Engineer: What surface does this antibody Fv cover? Its target is a TF-B3 domain-containing protein from Acereae, possibly a single domain of it.

Target: MEIFSKFLTETDIKARLTVPTHALMHFNMPVGDNNVELFPRDSDGNEWRFRCYTRPNGHPKPAFTTGWLDFVRVKGLQIGDQVTFSNEDEAGVVPQYRIRATRTITLFGEQHVIDLPQQFAPNA

Starting Fv: VH: EVQLVQSGAEVKKPGSSVKVSCKASGYTFFSQITSWVRQAPGQGLEWMGEIDTVYGTTYYAQKFQGRVTITADESTSTAYMELSSLRSEDTAVYYCARDPPIVPGTTLYWGQGTLVTVSS VL: NFMLTQPHSVSESPGKTVTISCTRSSGSFGRSYVQWYQQRPGSAPTTVIYRNNKRPSGVPDRFSGSIDSSSNSASLTISGLKTEDEADYYCQSRDSSGTDKVFGGGTKLTVL

A model of the two together, with the target as the first chain:
């Protein structure tokens, strides 16, 4: 039930999360509309409010705008970190989105993928 | 704690404009969506519009399109709503409200309200 | 745009259960979350239900929310009704574009 996964770029850390266009079909955005609010839960159990914006013409280029930079700060995300966005209840009336943030580290010559915990209290 | 403090009550003549301020304190998120909602005496809540101060994006209810302007000053954590061409029907309490980007049990903070009275 | 229709008033005795309906005129609730606000006289609104059925911290568990897709309606249910529950209640959702907020007309709850 993964919708997309990507490694974060400089734009993703500094401005907005560029989202693969194929993900739009999973966000229940009406034809002709330019944004939708998404409420994914992270691995720490916090719910997030992201606005997904897309261009109104035939070149969508969707992005998570509102809320995203707070997620970057709270998780301490860096260029090269990975985010995975999924829906755990695709048949439900209201989607149950999840967002997972991970980092690949090397320990004793072997690569390990770790979940990134929150670095700050969300409401501080 | 988060607090939204609005400017004081105003009395206006028909045809004039009013500008209501909403200053946030204790709010540390980048994402600052401020909504404006009004309530005429004895009436329900009516959404007027909102601003996302990070991206400068505004959305206005169709009813107020052309009469309402919502702005923000990030340096003072203050949002503003200006309503022009005032009529007696615009007499209402005007509220600001903010949505945080994380929902740990509360989705909206409300200001105390600003009474705007439009009379000759 | 669409409308959210609520009964103008409801009344019920202390200790009983009341349900306040919120019916959407067009489109379905399946795309948008419903919030419920309580407004006591002379006060700003406060949230009692967000995202259809979730309670903020400090809201008693006798407040609950639900969605009925077949009637395209949302409901706020208050069990164990207390006199301090006497207030105006508003449902709220976003339009299909996800930008505009729409409030129901409000329901005055009287506790007799």
């Amino acid at each position: 039930m993964e919708i997309f996964s990507k490694f974060l770029t400089e734009t993703d850390i500094k401005a907005r999360l560029t989202v693969p266009t194929h993900a739009l079909m999973h966000f229940n955005m009406p034809v002709g509309d330019n944004n939708v609010e998404l409420f994914p839960r992270d691995s720490d159990g916090n719910e997030w409010r992201f606005r997904c914006y897309t261009r109104p013409n035939g070149h969508p280029k969707p992005a998570f705008t509102t809320g995203w930079l707070d997620f970057v700060r709270v998780k301490g995300l860096q260029i090269g970190d990975q985010v995975t966005f999924s829906n755990e209840d695709e048949a439900g009336v209201v989607p149950q989105y999840r967002i997972r943030a991970t980092r690949t580290i090397t320990l004793f010559g072997e690569q390990h993928v770790i979940d990134l915990p929150q670095q700050f209290a969300p409401n501080a | 704690e988060v607090q939204l403090v609005q400017s004081g009550a105003e009395v206006k003549k028909p045809g004039s404009s009013v500008k209501v301020s909403c200053k946030a304190s204790g709010y540390t998120f980048f994402s600052q969506i401020t909504s404006w909602v009004r309530q005429a005496p004895g009436q329900g809540l009516e959404w007027m519009g909102e601003i996302d101060t990070v991206y400068g994006t505004t959305y206005y209810a169709q009813k107020f399109q052309g009469r309402v302007t919502i702005t923000a000053d990030e340096s003072t954590s203050t949002a503003y709503m200006e309503l022009s061409s005032l009529r007696s029907e615009d007499t209402a309490v005007y509220y600001c409200a903010r949505d945080p980007p994380i929902v740990p049990g509360t989705t909206l903070y409300w200001g105390q309200g600003t009474l705007v009275t439009v009379s000759s | 745009n669409f409308m959210l229709t609520q009964p103008h008033s409801v009344s019920e005795s202390p200790g009983k259960t009341v349900t306040i309906s919120c019916t959407r005129s067009s489109g379905s609730f399946g795309r948008s979350y419903v919030q419920w606000y309580q407004q006591r006289p002379g006060s700003a609104p406060t949230t009692v239900i967000y995202r259809n059925n979730k309670r903020p911290s400090g809201v008693p568990d006798r407040f609950s929310g639900s969605i009925d897709s077949s009637s395209n309606s949302a409901s706020l249910t208050i069990s164990g009704l207390k006199t301090e529950d006497e207030a105006d209640y508003y449902c709220q959702s976003r339009d299909s574009s996800g930008t505009d907020k729409v409030f129901g007309g409000g329901t005055k709850l009287t506790v007799l």

Analyst: It covers several strands bearing charged and aromatic side chains, a neighboring helix, and loops including the C-terminal tail. All structures and outcomes here are computed predictions, plausible but not confirmed by measurement. H: and L: mark the binder's heavy and light chains, and target residues have no prefix. Numbering is sequential along each chain.

Engineer: Round one is H:F30H + H:E50R. What do the original residues do?

Analyst: H:Phe30 in CDR-H1 rests against the helix at Leu69, Asp70 and Arg73, and H:Glu50 in CDR-H2 forms a salt bridge with Arg51. The pair is a predicted loss, with no reliable placement of the binder. Arginine probably repels Arg51, and histidine offers the helix less nonpolar surface.

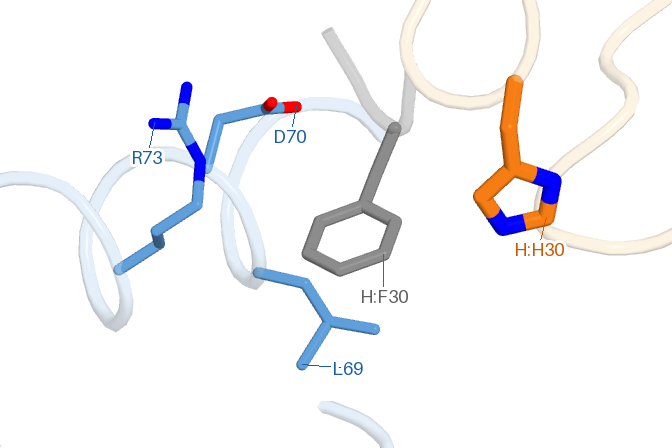
H:F30H is overlaid on the earlier pose near Leu69, Asp70 and Arg73, with the old side chain gray, the new one orange and target residues blue. Here and below, any dashes link polar atoms that lie close in one sampled model; the text follows the consensus of the predictions, so the two can differ.

Engineer: What about H:S31K + H:P100W?

Analyst: H:Ser31 hydrogen-bonds to Asp70 and the Gly67 backbone, while H:Pro100 in CDR-H3 just grazes Arg49. These mutations are predicted to be very harmful. The new contacts are uncertain, but both replacements are much larger and may crowd the interface.

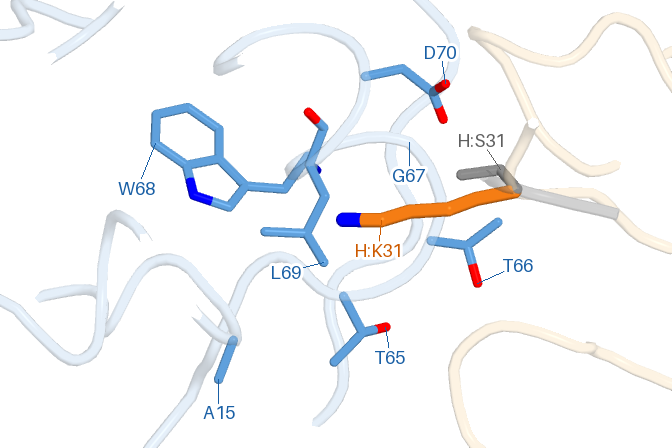
H:S31K is overlaid on the earlier pose beside Gly67 and Asp70.

Engineer: And H:P101T + H:I102M, both in CDR-H3?

Analyst: H:Pro101 pairs its backbone with that of Arg49 and touches Asp70, and H:Ile102 lies against Trp48 and Pro122. The change is predicted to be harmless but no improvement, so the working design, our best so far, remains the starting one. Threonine keeps the backbone bond and hydrogen-bonds to Asp70, while methionine additionally reaches Asn46 and Val74. However, the binder shifts and H:Phe30 and H:Ser31 lose hydrogen bonds, which may cancel the benefit.

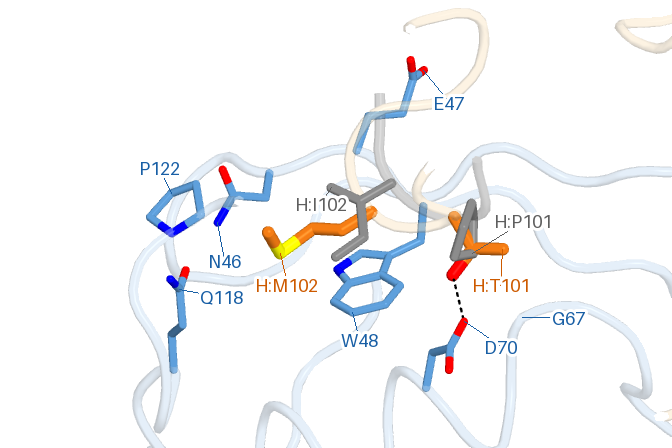
H:P101T + H:I102M is shown with Trp48, Gly67, Asp70 and Pro122.

Engineer: How does H:I102F + H:V103S fare?

Analyst: H:Ile102 has those Trp48 and Pro122 contacts, and H:Val103 bonds backbone to backbone with Glu47. This is a predicted loss, and the binding geometry is unclear. A rigid ring may fit less easily than isoleucine or methionine, or serine may hold the extended backbone less well than valine.

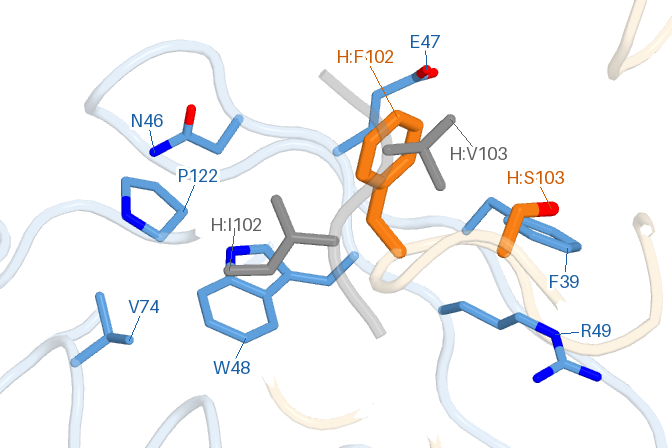
H:I102F + H:V103S is overlaid on the earlier pose near Glu47, Trp48 and Pro122.

Engineer: Round five brings H:F29K + H:Y55T.

Analyst: H:Phe29 sits against Asp70 and the tail's Pro122 and Asn123. H:Tyr55 in CDR-H2 leans on Thr65 and hydrogen-bonds to the Ala15 backbone. Replacing both is predicted to be harmful. No dependable pose emerges, though removing the ring between helix and tail is a plausible cause.

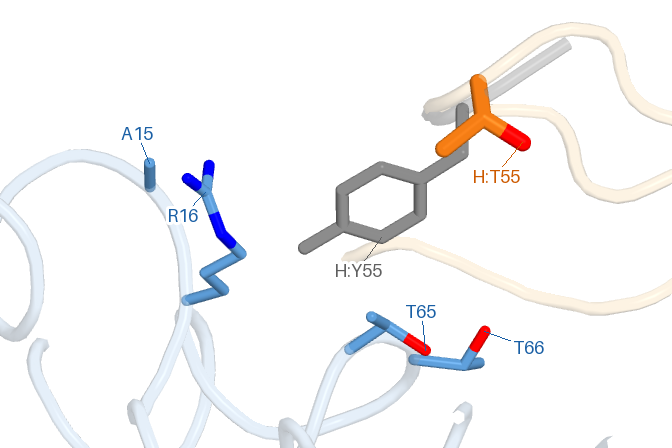
H:Y55T is overlaid on the earlier pose near Ala15 and Thr65.

Engineer: What if the pairing is H:F29K + H:F30N?

Analyst: These adjacent phenylalanines together cover the helix and part of the tail. A predicted loss follows, with the binder's position unresolved. Lysine could in principle pair with Asp70, but this patch seems to prefer broad rings to polar side chains.

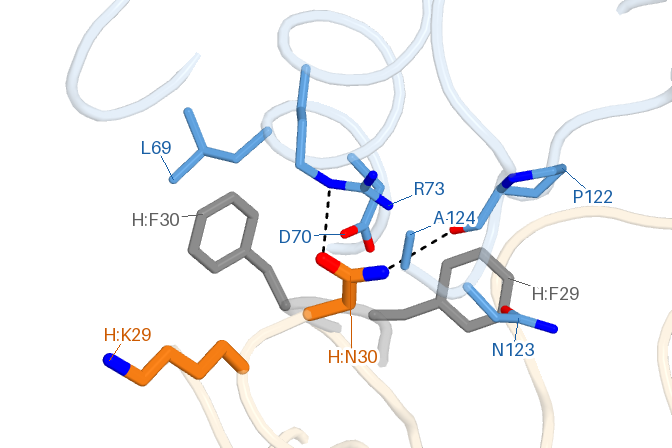
H:F29K + H:F30N is shown with Leu69, Asp70, Arg73 and Pro122.

Engineer: What happens with H:D52S + H:V103I?

Analyst: H:Asp52 in CDR-H2 hydrogen-bonds to Thr66, and H:Val103 makes the backbone link to Glu47. The combination is predicted to be harmful, and its contacts cannot be assigned. Serine removes a negative charge near Arg51, which may matter, although the bulkier isoleucine could also contribute.

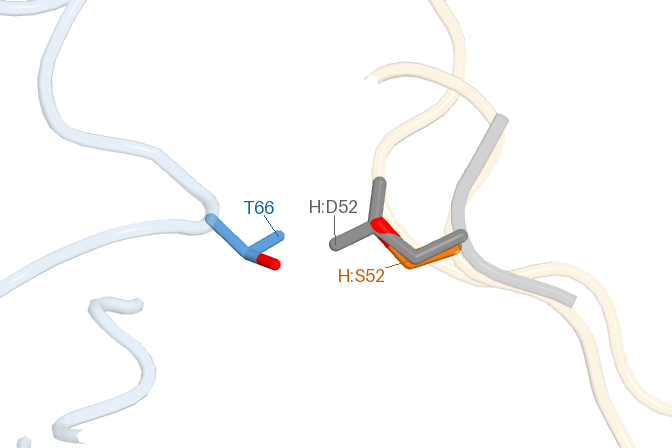
H:D52S is overlaid on the earlier pose beside Thr66.

Engineer: Round eight spans both chains, with H:V103Y + L:R51K.

Analyst: Both residues meet Glu47, H:Val103 through its backbone and L:Arg51 in CDR-L2 through a salt bridge. L:Arg51 also lies against Phe39. The result is a predicted loss without a trustworthy pose. Lysine keeps the charge but lacks the flat guanidinium group that may suit Phe39, and tyrosine may be too large.

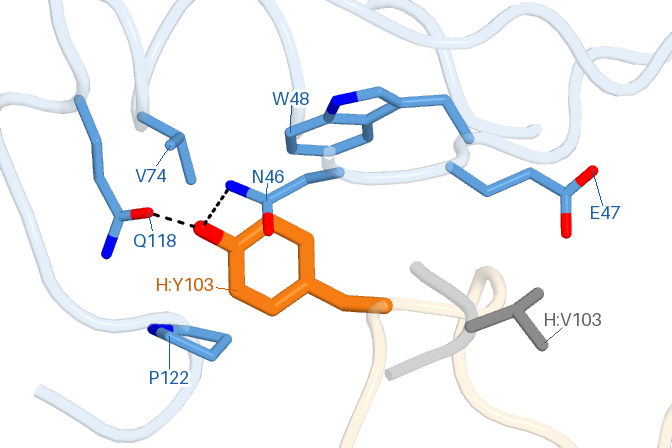
H:V103Y is shown with Asn46, Glu47 and Trp48.

Engineer: And H:I33H + H:Y55F?

Analyst: H:Ile33 in CDR-H1 contacts Thr66, while H:Tyr55 meets Thr65 and Ala15. This pair is predicted to be harmful, and the arrangement is uncertain. Phenylalanine has no hydroxyl to offer Ala15, and histidine may fit Thr66 poorly, but the effects cannot be separated.

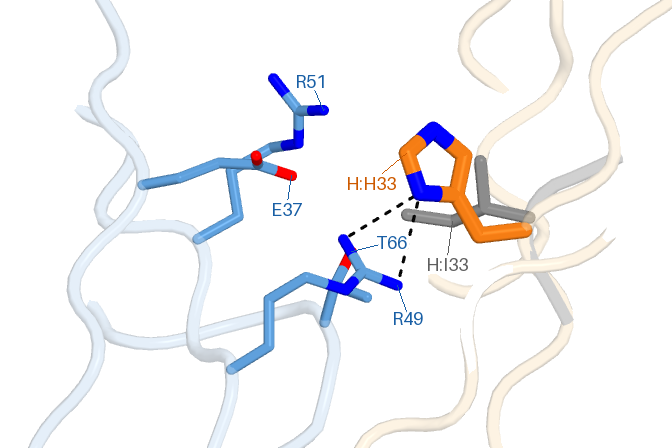
H:I33H is shown with the target's Glu37, Arg49, Arg51 and Thr66.

Engineer: Round ten brings H:Y55E + L:S97G.

Analyst: That is the same tyrosine by Thr65 and Ala15, plus L:Ser97 in CDR-L3, which touches Asp33 and bonds to it through its backbone. The result is a large predicted gain, and this becomes the working design. H:Glu55 hydrogen-bonds to Thr65, while L:Gly97 only brushes Pro30 and Asp33. H:Asp52 gains a salt bridge to Arg51, and H:Val54 settles against Thr66. A more acidic, less bulky CDR-H2 may seat better beside Arg51, though glycine could share the credit.

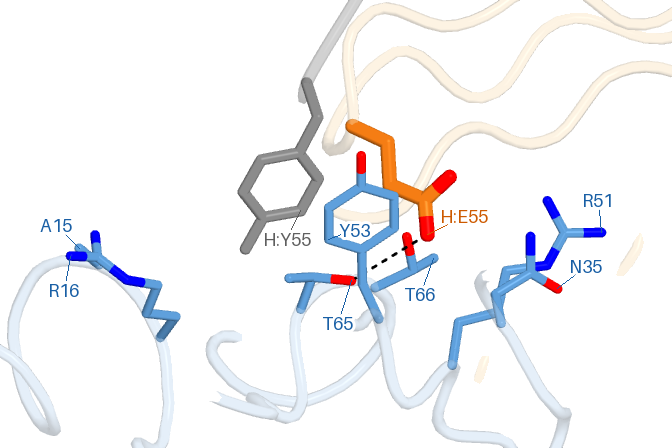
H:Y55E is shown with the target's Arg16, Arg51, Thr65 and Thr66.

Engineer: From there, what does H:T28Y + H:P101Q do?

Analyst: H:Thr28 in CDR-H1 now hydrogen-bonds to Arg73, Asn123 and Ala124, and H:Pro101 still meets Arg49 and Asp70. The predicted loss is large. Tyrosine merely skims Arg73, and glutamine keeps the Arg49 backbone bond but leaves Asp70. A few contacts appear elsewhere, apparently too little to replace these holds on the tail and helix.

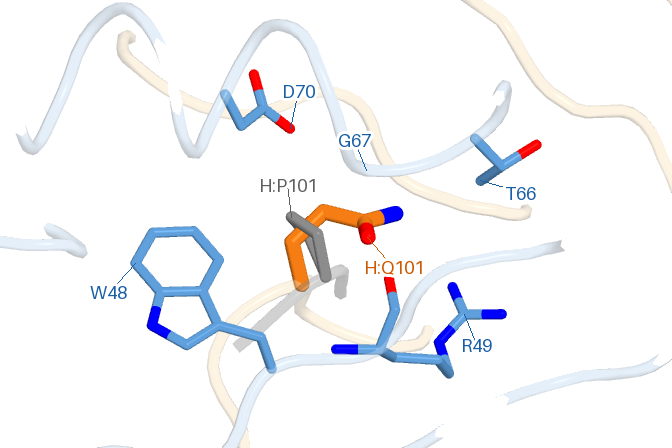
H:P101Q is shown with Trp48, Arg49 and Asp70.

Engineer: How about H:S31Y + L:K54N?

Analyst: H:Ser31 bonds to Gly67 and Asp70, while L:Lys54 in CDR-L2 sits near the similarly charged Arg41. Together the mutations are predicted to be very harmful. Neither new residue keeps a stable contact, and although CDR-H1 picks up other contacts, H:Thr28 and H:Phe30 lose backbone bonds to the helix. Taken with round two, this suggests H:31 needs to stay small.

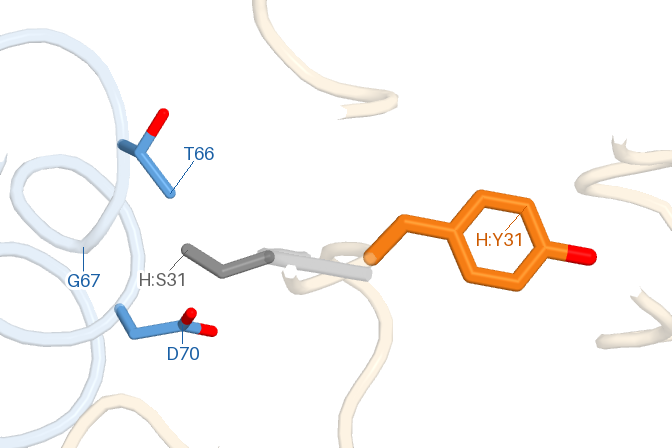
H:S31Y is shown with Thr66, Gly67 and Asp70.

Engineer: And H:F29Y + H:P104L?

Analyst: H:Phe29 lies against Asp70, Pro122 and Asn123, whereas H:Pro104 in CDR-H3 hardly reaches Glu47. The pair is predicted to be helpful, and both join the working design. Tyrosine preserves the ring's contacts, and leucine now rests on Pro122. That added nonpolar contact is a plausible reason, though neither mutation is tried alone.

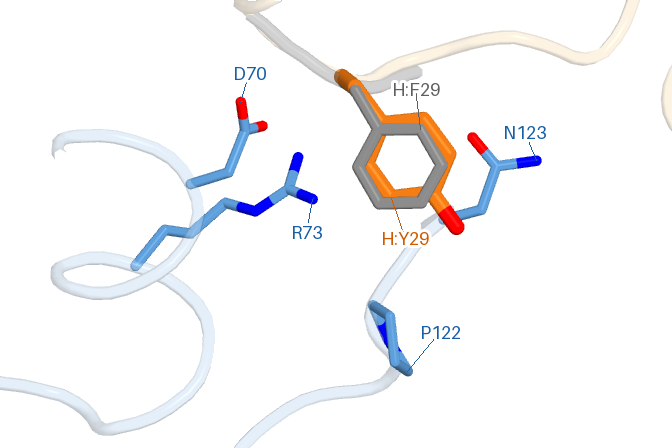
H:F29Y is shown with Asp70, Arg73, Pro122 and Asn123.

Engineer: Round fourteen is H:E55Y + L:S32R.

Analyst: H:Glu55 hydrogen-bonds to Thr65, and L:Ser32 in CDR-L1 has no consistent partner. This gives a large predicted loss. The restored tyrosine bonds to the Ala15 and Thr65 backbones, and arginine makes only glancing contacts around Asp33. Farther away, H:Thr28 loses a bond to Asn123, and H:Tyr29 leaves Asp70 and Asn123. This fits a preference for glutamate at H:55, but the arginine may also be responsible.

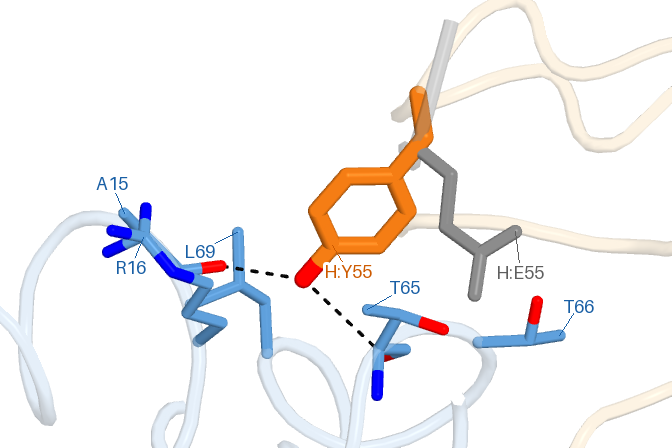
H:E55Y is shown near Ala15 and Thr65, with the previous binder overlaid on the new pose.

Engineer: What about H:Y29F + L:G97S?

Analyst: H:Tyr29 spans Asp70, Pro122 and Asn123, and L:Gly97 lightly brushes Pro30, Asn35 and Val36. Reverting both is predicted to be harmful, so the working design stands. Phenylalanine keeps the same partners, and serine makes little contact. H:Glu55 gains a salt bridge to Arg51, while H:Ile33 loses contact with Arg51 and L:Lys54 with Glu47. The tyrosine, the glycine or both seem useful, but their own contacts do not explain why.

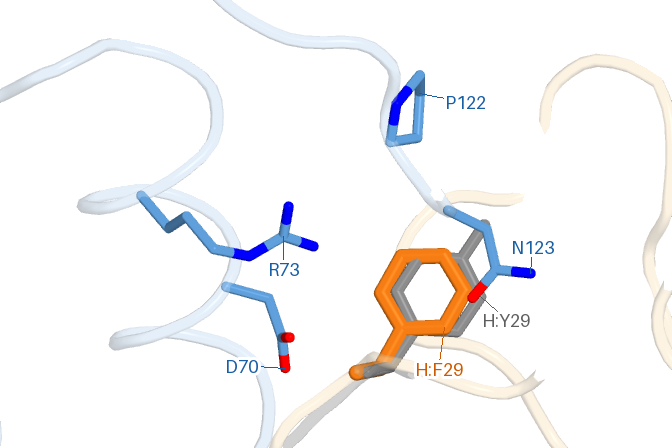
H:Y29F is shown with Asp70, Arg73, Pro122 and Asn123.

Engineer: Which design comes out best overall?

Analyst: The one from round thirteen, carrying H:F29Y + H:Y55E + H:P104L + L:S97G. It is a large predicted gain over the start, with a confidently modelled interface.

Final Fv: VH: EVQLVQSGAEVKKPGSSVKVSCKASGYTYFSQITSWVRQAPGQGLEWMGEIDTVEGTTYYAQKFQGRVTITADESTSTAYMELSSLRSEDTAVYYCARDPPIVLGTTLYWGQGTLVTVSS VL: NFMLTQPHSVSESPGKTVTISCTRSSGSFGRSYVQWYQQRPGSAPTTVIYRNNKRPSGVPDRFSGSIDSSSNSASLTISGLKTEDEADYYCQSRDSGGTDKVFGGGTKLTVL

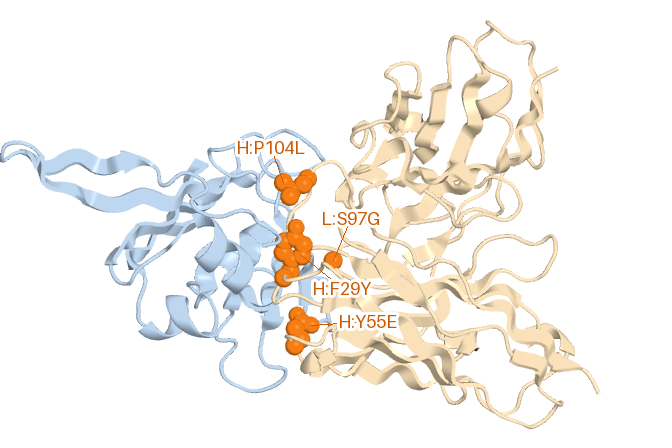
The final complex shows the target in pale blue, the binder in pale orange and side chains that differ from the start as orange spheres.

Engineer: So what does this target want from a binder?

Analyst: The mutations come in pairs, so preferences at single positions are inferences. Along the helix and tail, the predictions favor a hydrogen-bonding threonine at H:28, aromatic rings like those of H:Tyr29 and H:Phe30, and a small serine at H:31. Around Arg51, Thr65 and Thr66, they favor an acidic CDR-H2 with H:Glu50, H:Asp52 and H:Glu55, supported by nonpolar H:Ile33 and H:Val54.

In CDR-H3, they favor H:Asp99 pairing with Arg49, backbone bonds from H:101 and H:103 to Arg49 and Glu47, and aliphatic side chains at H:102 and H:104 against Pro122. The light chain adds L:Tyr33 on Phe39 and Val94, and salt bridges from L:Arg51 to Glu47 and L:Arg94 to Glu37, while L:97 needs no side chain.

The predictions argue against bulk at H:28, H:31 or H:100, smaller or charged replacements for the CDR-H1 rings, swapping out H:Val103, and a positive charge facing the target's Arg51.